Engineer: The surface our minibinder covers is a largely nonpolar strand and its flanking helices, on a DNA-binding response regulator from an unclassified Arsenophonus.

The target sequence is: MYGPEVIRQIRKEGIKSYILILSFSANRIDVYNAIDAGANGYLLKNCELDMLLNSLKSAANGLPVFSNQIHQYLNNRHQYQDPLSSLTKREFEVLREIANGLKNREISKSLFISEETVKVHIRNLLKKLNVRSRLEASLVYMRAK

The starting binder is: SAMEIVRRNFQAIKKEVIKILGKEISDKEFSDLLGGMPILSEDGLFSPKDVEKIAKALVLKYKELNN

In silico complex, binder last:
């Protein structure tokens, strides 16, 4: 079960305990999703043992606990724009299938559209994401996921 | 369920702390050590490697509190 979904269920039950996420992901969207779900701290798993100990002590006292990179994301959150928000529903579906490794013919079959329509959606989403390749587009998707 | 994930992480970390310390601790003692807070991975459950690292940090905390 995805960590933010676990957090939402805990909060839905009325539990107000401090919740700490320890994560490999330094992705902005993952951080914002965790905070919006109700996490009180977010640490990267690559922290050293002494930092983890000090963070656990701080969290036990109710203090916000964030790795430095995560702290920067929170400080400039108001400037962040979701890169996928400009995509139409179809463009998003095409991008998701690209990120899953599907080729245009397979996407065409999966979405019940022509390969020419798939190519149009790819051209448009590359332009909207300001990227030059399918690989770059899939990286944007994975970072935003 | 979300509470099952929290419980599984709690018990896994407690078991590792007991192993490192070489002595039994109660659920209450371990909860106090953890500060009464759920700790979660991005996938909900911690890997065994994550459990070991968290347990080592909590052992250090335990030793500070009992010296």

Analyst: All structures and outcomes here are computed, and none is measured. The binder's strand pairs with target L20 and L22, its first helix meets target V6 and Q9, and its third helix lies along target L49 through K57.

Engineer: Round one swaps L40W and F46I. Strand residue L40 contacts target V6 and I21, and loop residue F46 rests on target L22.

Analyst: The pair scores far below the start. No reliable bound arrangement emerges, so there are no contacts to tell us which swap is responsible.

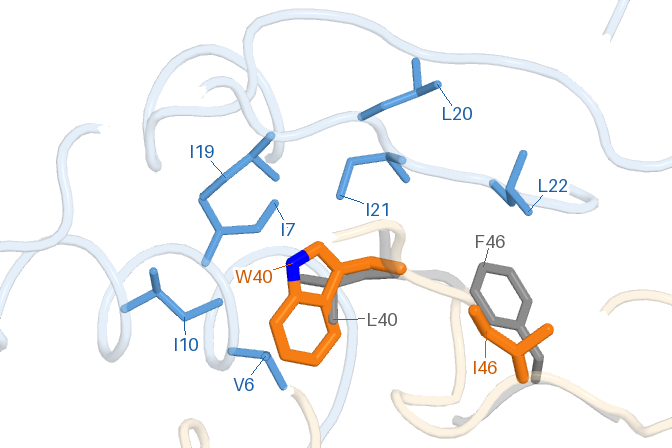
L40W and F46I near target V6, I21 and L22, with old side chains gray, new ones orange and target residues blue. Throughout, dashed lines are the polar contacts of just the one model drawn; the description keeps to bonds found in a majority of the models.

Engineer: What about E42M and K61M? Loop residue E42 touches target S23 and salt-bridges target K45, while K61, in helix three, meets target L53.

Analyst: This is a better predicted binder and becomes the current lead. M42 spreads over target Y2, P4, I21, S23, D30 and Y42, and M61 adds target L56 and K57. Flexible nonpolar chains probably bury enough surface to outweigh the lost bridge.

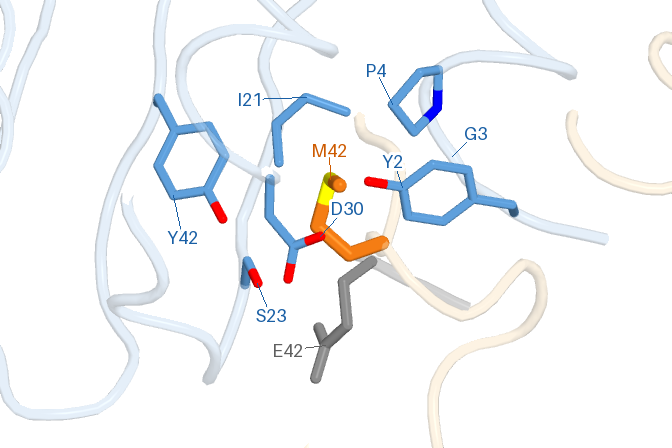
E42M among target Y2, P4, I21, S23, D30 and Y42.

Engineer: Next, L33A and L60N. In helix two, L33 grazes target A60; in helix three, L60 covers target L49 and L53.

Analyst: That falls far below the current lead. A33 has no stable contact and N60 keeps only target L53. A polar amide likely suits those leucines poorly, and shrinking L33 may weaken the binder's core.

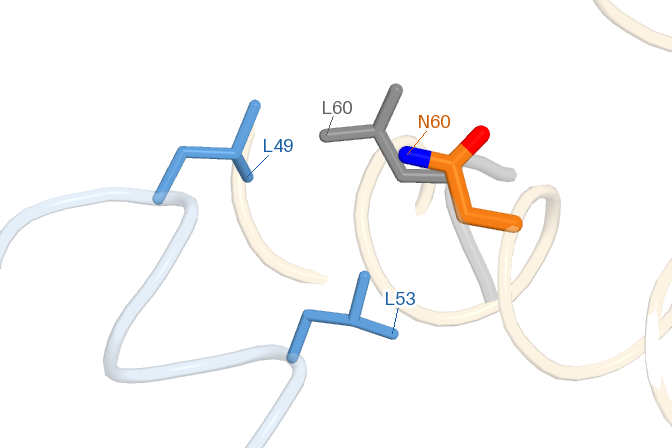
L60N beside target L49 and L53.

Engineer: And L33I at that same position, with M37Q? Loop residue M37 lies against target Y18, L20 and A59.

Analyst: The result is a poorer predicted binder. I33 still only brushes target A60. Q37 hydrogen-bonds to the backbone of target A59 but leaves target L20, plausibly a poor trade in a greasy site.

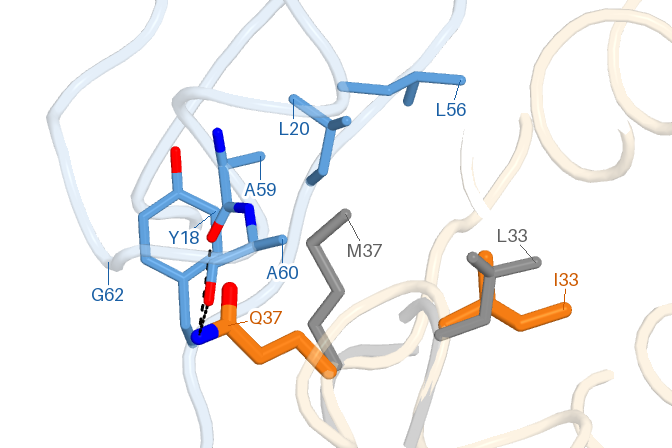
M37Q and L33I near target Y18, L20, A59 and A60.

Engineer: Now L40Y and F46Y, where L40 touches target V6 and I19 and F46 touches target L22?

Analyst: Together they score far below the current lead. Y40 meets target V6, I7 and I21, and Y46 adds target K45, but helix one loses target M1 and I10. Burying hydroxyls may be costly.

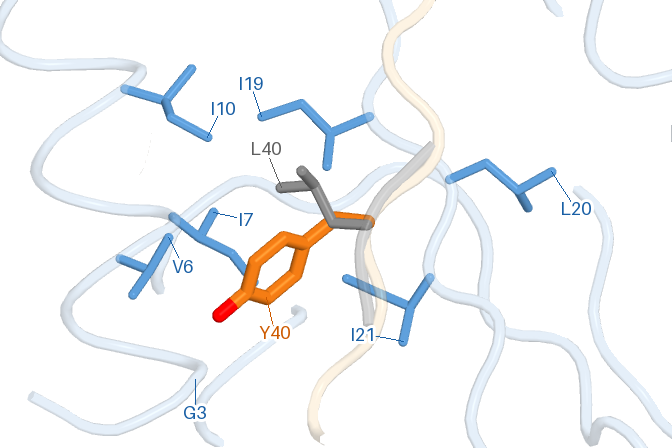
L40Y near target V6, I7, I19 and I21.

Engineer: In helix one, take A2E and M3L. A2 nestles against target V6 and Q9, and M3 reaches target I15.

Analyst: They make a much poorer predicted binder. E2 retains only target V6, and L3 loses target I15. The helix probably sits best with a small residue followed by a long one.

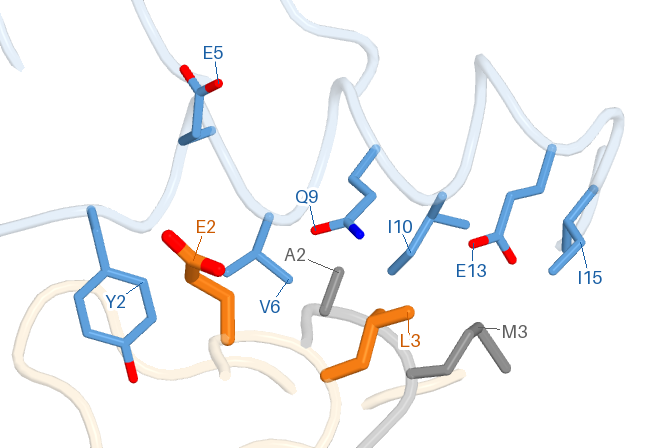
A2E and M3L near target V6, Q9 and I15.

Engineer: How do D43A and K53P fare? Loop residue D43 skims target M1. K53, in helix three, contacts target L52 and hydrogen-bonds to the backbone of target K45 and C47.

Analyst: Below the current lead. A43 still skims target M1, while P53 makes neither hydrogen bond and may also distort the helix.

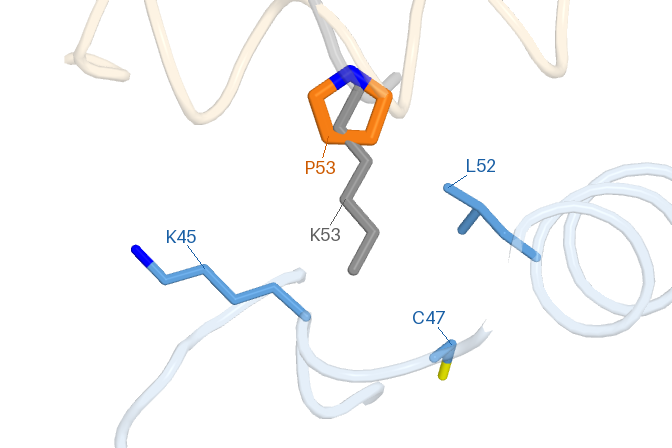
K53P beside target K45, C47 and L52.

Engineer: Along that helix come A57N and M61Y. A57 sits on target L52 and L53, and M61 on target L53, L56 and K57.

Analyst: The design scores far below the current lead. N57 loses target L53, Y61 loses target L56, and binder L60 leaves target L49. The bulkier, more polar pair likely spoils a close fit.

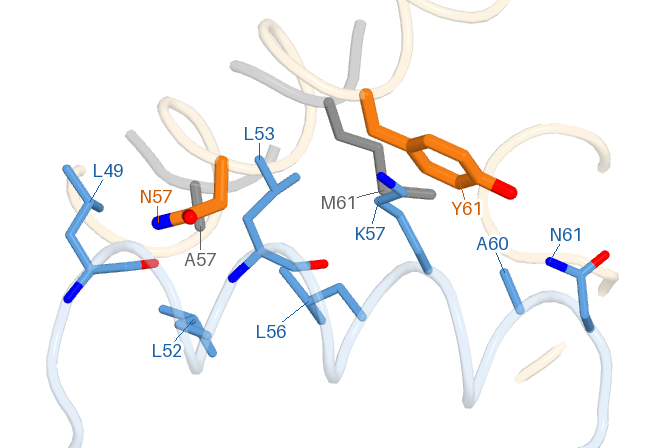
M61Y and A57N near target L52, L53, L56 and K57.

Engineer: Suppose that alanine takes A57Y, along with D50M? D50, earlier in the helix, just brushes target F24.

Analyst: Predicted binding is much poorer. Y57 adds target L49, and M50 meets target L22 and K45, but binder K53 loses target C47 and L52, and binder L58 loses target L56. The ring may wedge the helices apart.

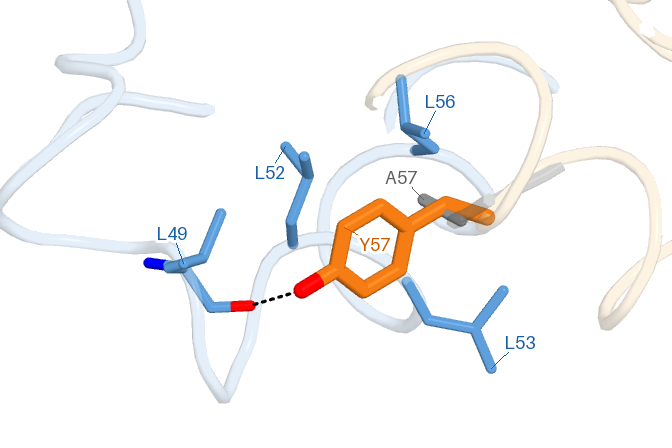
A57Y against target L49, L52, L53 and L56.

Engineer: Then D32N and M42E. D32, in helix two, has no lasting target contact, while M42 covers the patch around target Y2, I21 and Y42.

Analyst: This round lands below the current lead. N32 stays out of contact, and E42 regains its bridge to target K45 but gives up most of the patch. That suggests methionine's packing is worth more.

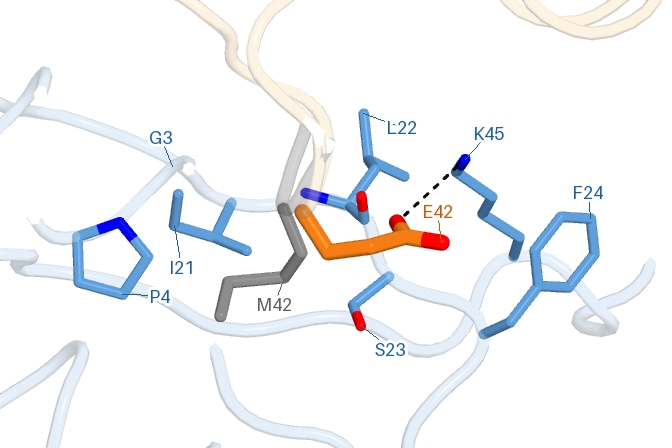
M42E near target G3, S23 and K45.

Engineer: What of L60W and M61R, replacing the residues that span target L49, L53, L56 and K57?

Analyst: They give a poorer predicted binder. W60 keeps only target L53 and R61 only target K57, a like charge. Leaving the leucines less covered is the likely cost.

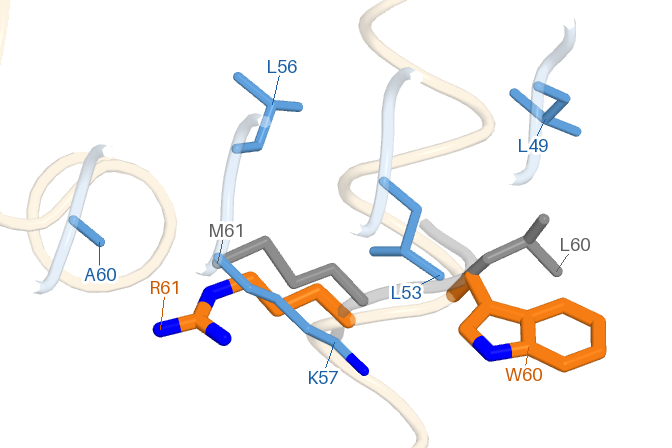
M61R and L60W near target L49, L53, L56 and K57.

Engineer: Consider I5K and I39A. I5, in helix one, rests on target M1; strand residue I39 lightly touches target L20, L22 and L56.

Analyst: The score is far below the current lead's. K5 hardly meets target M1, A39 only grazes target L20, and binder M42 loses target D30 and Y42. Both isoleucines may help position their neighbors.

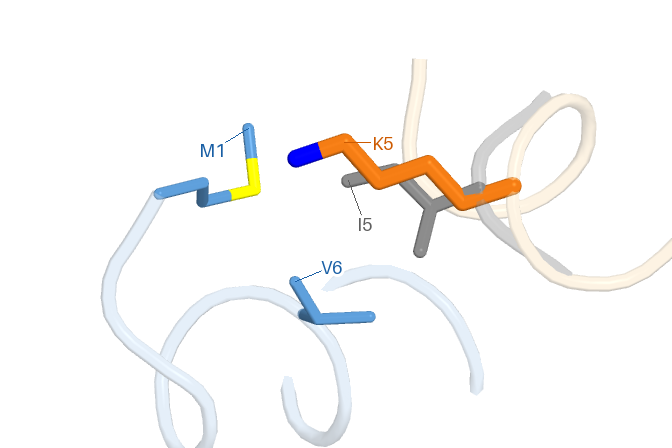
I5K beside target M1 and V6.

Engineer: On the strand, take P38R and L40W. P38 contacts target I19, L40 contacts target V6 and I19, and both pair with the target backbone.

Analyst: That scores about level with the current lead, which stays. R38 hydrogen-bonds to target S17 and extends the pairing to target Y18. W40 meets target V6, I7 and I21, while binder M42 loses target Y2. Gains and losses may cancel. Tryptophan can fit here, casting suspicion on F46I in round one.

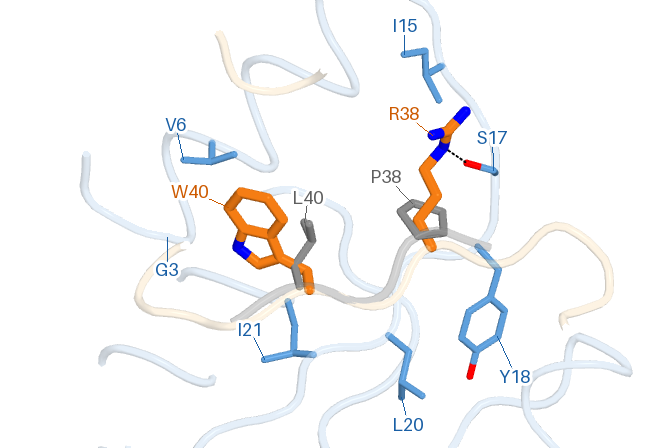
L40W and P38R near target V6, S17, Y18 and I21.

Engineer: And M3Y with G35L? M3 touches target I15, and loop residue G35 is just within reach of target A60.

Analyst: This is a far poorer predicted binder. Y3 adds target E13 and L35 settles on target A60, so the contacts don't explain it. The loop may need glycine's backbone freedom.

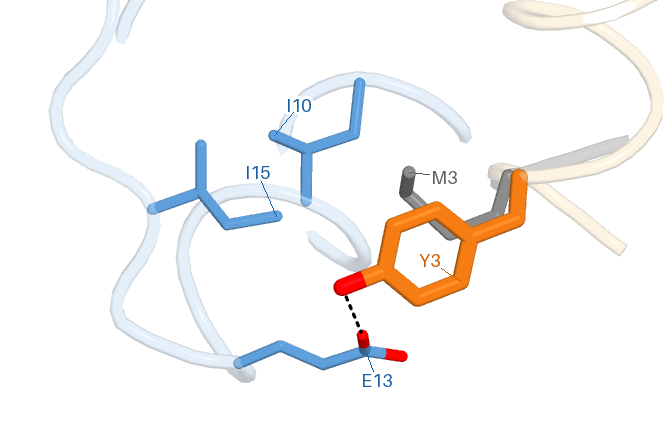
M3Y near target I10, E13 and I15.

Engineer: Now D32N, off the interface, joins P38I, where proline touches target I19 and pairs with target L20.

Analyst: It scores above the current lead and replaces it. I38 contacts target I10, S17 and I19 and pairs with both target Y18 and L20. Isoleucine favors strands and has the backbone NH that proline lacks. N32 still touches nothing, so I38 is the likelier contributor.

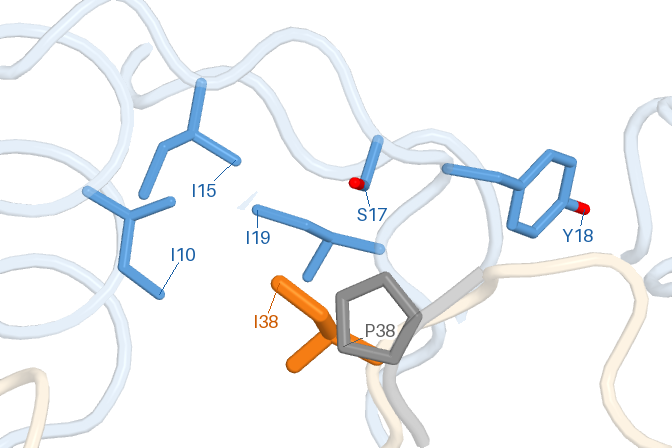
P38I among target I10, S17, Y18 and I19.

Engineer: From there, M37Y and F46L? M37 now spans target Y18, L20, L56, A59 and A60, and F46 remains on target L22.

Analyst: The pair is a poorer predicted binder. Y37 loses target L20, and L46 makes no stable contact. Neither seems shaped to reach the target's strand.

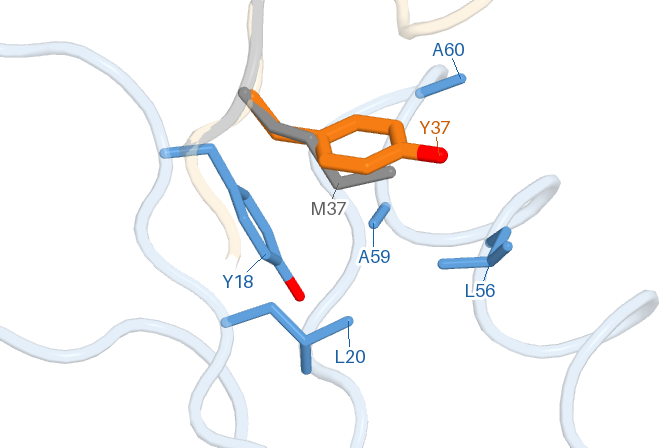
M37Y near target Y18, L20, L56, A59 and A60.

Engineer: How about D43E and K63R? D43 now salt-bridges target R96, and K63, in helix three, has no regular partner.

Analyst: The score is essentially unchanged, so the current lead stands. E43 bridges to target K45 instead, and R63 stays free. One bridge apparently substitutes for the other.

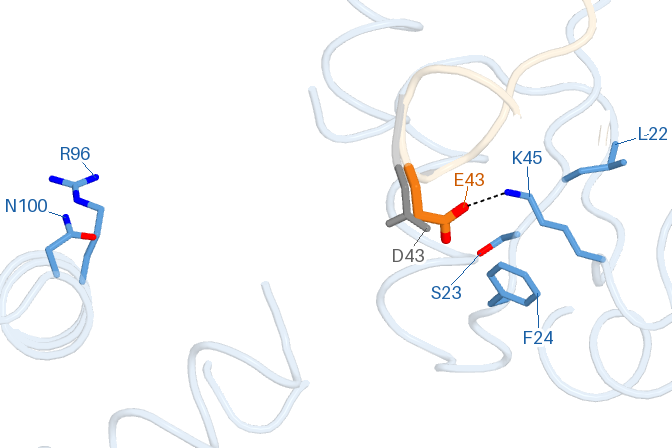
D43E near target K45 and R96.

Engineer: Take S1I and V6I. Terminal S1 has no consistent contact, and V6, in helix one, meets target I10.

Analyst: They score below the current lead. I1 grazes target Q9 and I6 keeps target I10, but binder I5, I38 and L40 lose target M1, I10 and I19, respectively. Extra bulk may crowd this junction.

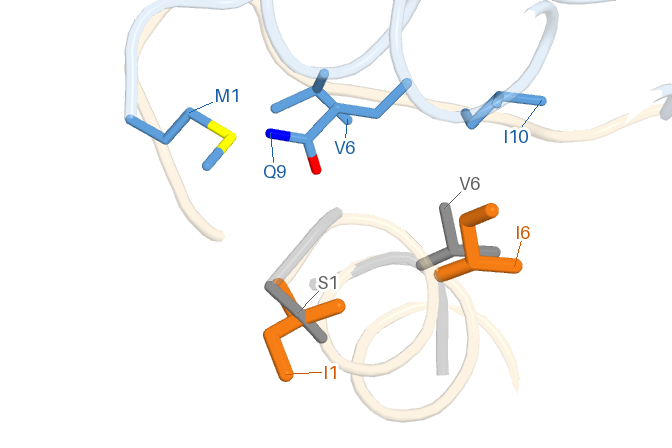
V6I and S1I near target M1, Q9 and I10.

Engineer: Which design comes out best overall?

Analyst: The one carrying D32N, P38I, E42M and K61M, a far better predicted binder than the start, with a confidently modelled interface.

Its sequence is: SAMEIVRRNFQAIKKEVIKILGKEISDKEFSNLLGGMIILSMDGLFSPKDVEKIAKALVLMYKELNN

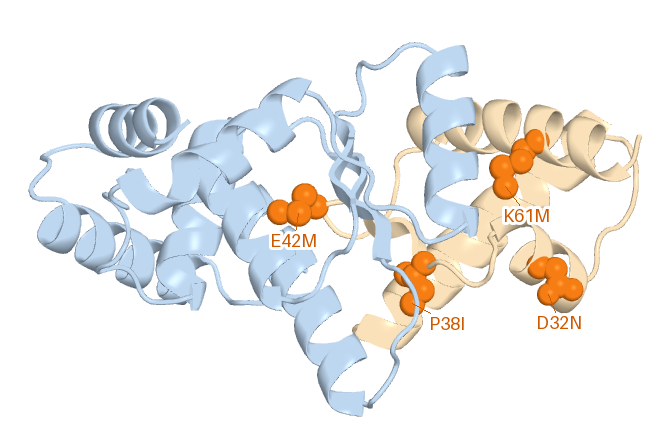
The final complex, target pale blue and binder pale orange, with side chains changed from the start as orange spheres.

Engineer: So what does this target want?

Analyst: The predictions favor a strand paired with target Y18, L20 and L22, carrying binder I38 and L40. Around it, they favor flexible methionines at binder 37 and 42, phenylalanine at 46 and an acid at 43. Helix three does best with K53 for hydrogen bonds, a small A57, and nonpolar L60 and M61 on the target's leucines. Helix one does best with small A2 and nonpolar M3, I5 and V6.

Swaps came in pairs, so individual roles are inferred. Still, the predictions argue against polar groups on the greasy patches, rings at binder 57, proline at binder 38 or 53, and trimming binder L33 or I39. Added contacts seem to help only when the neighboring ones survive.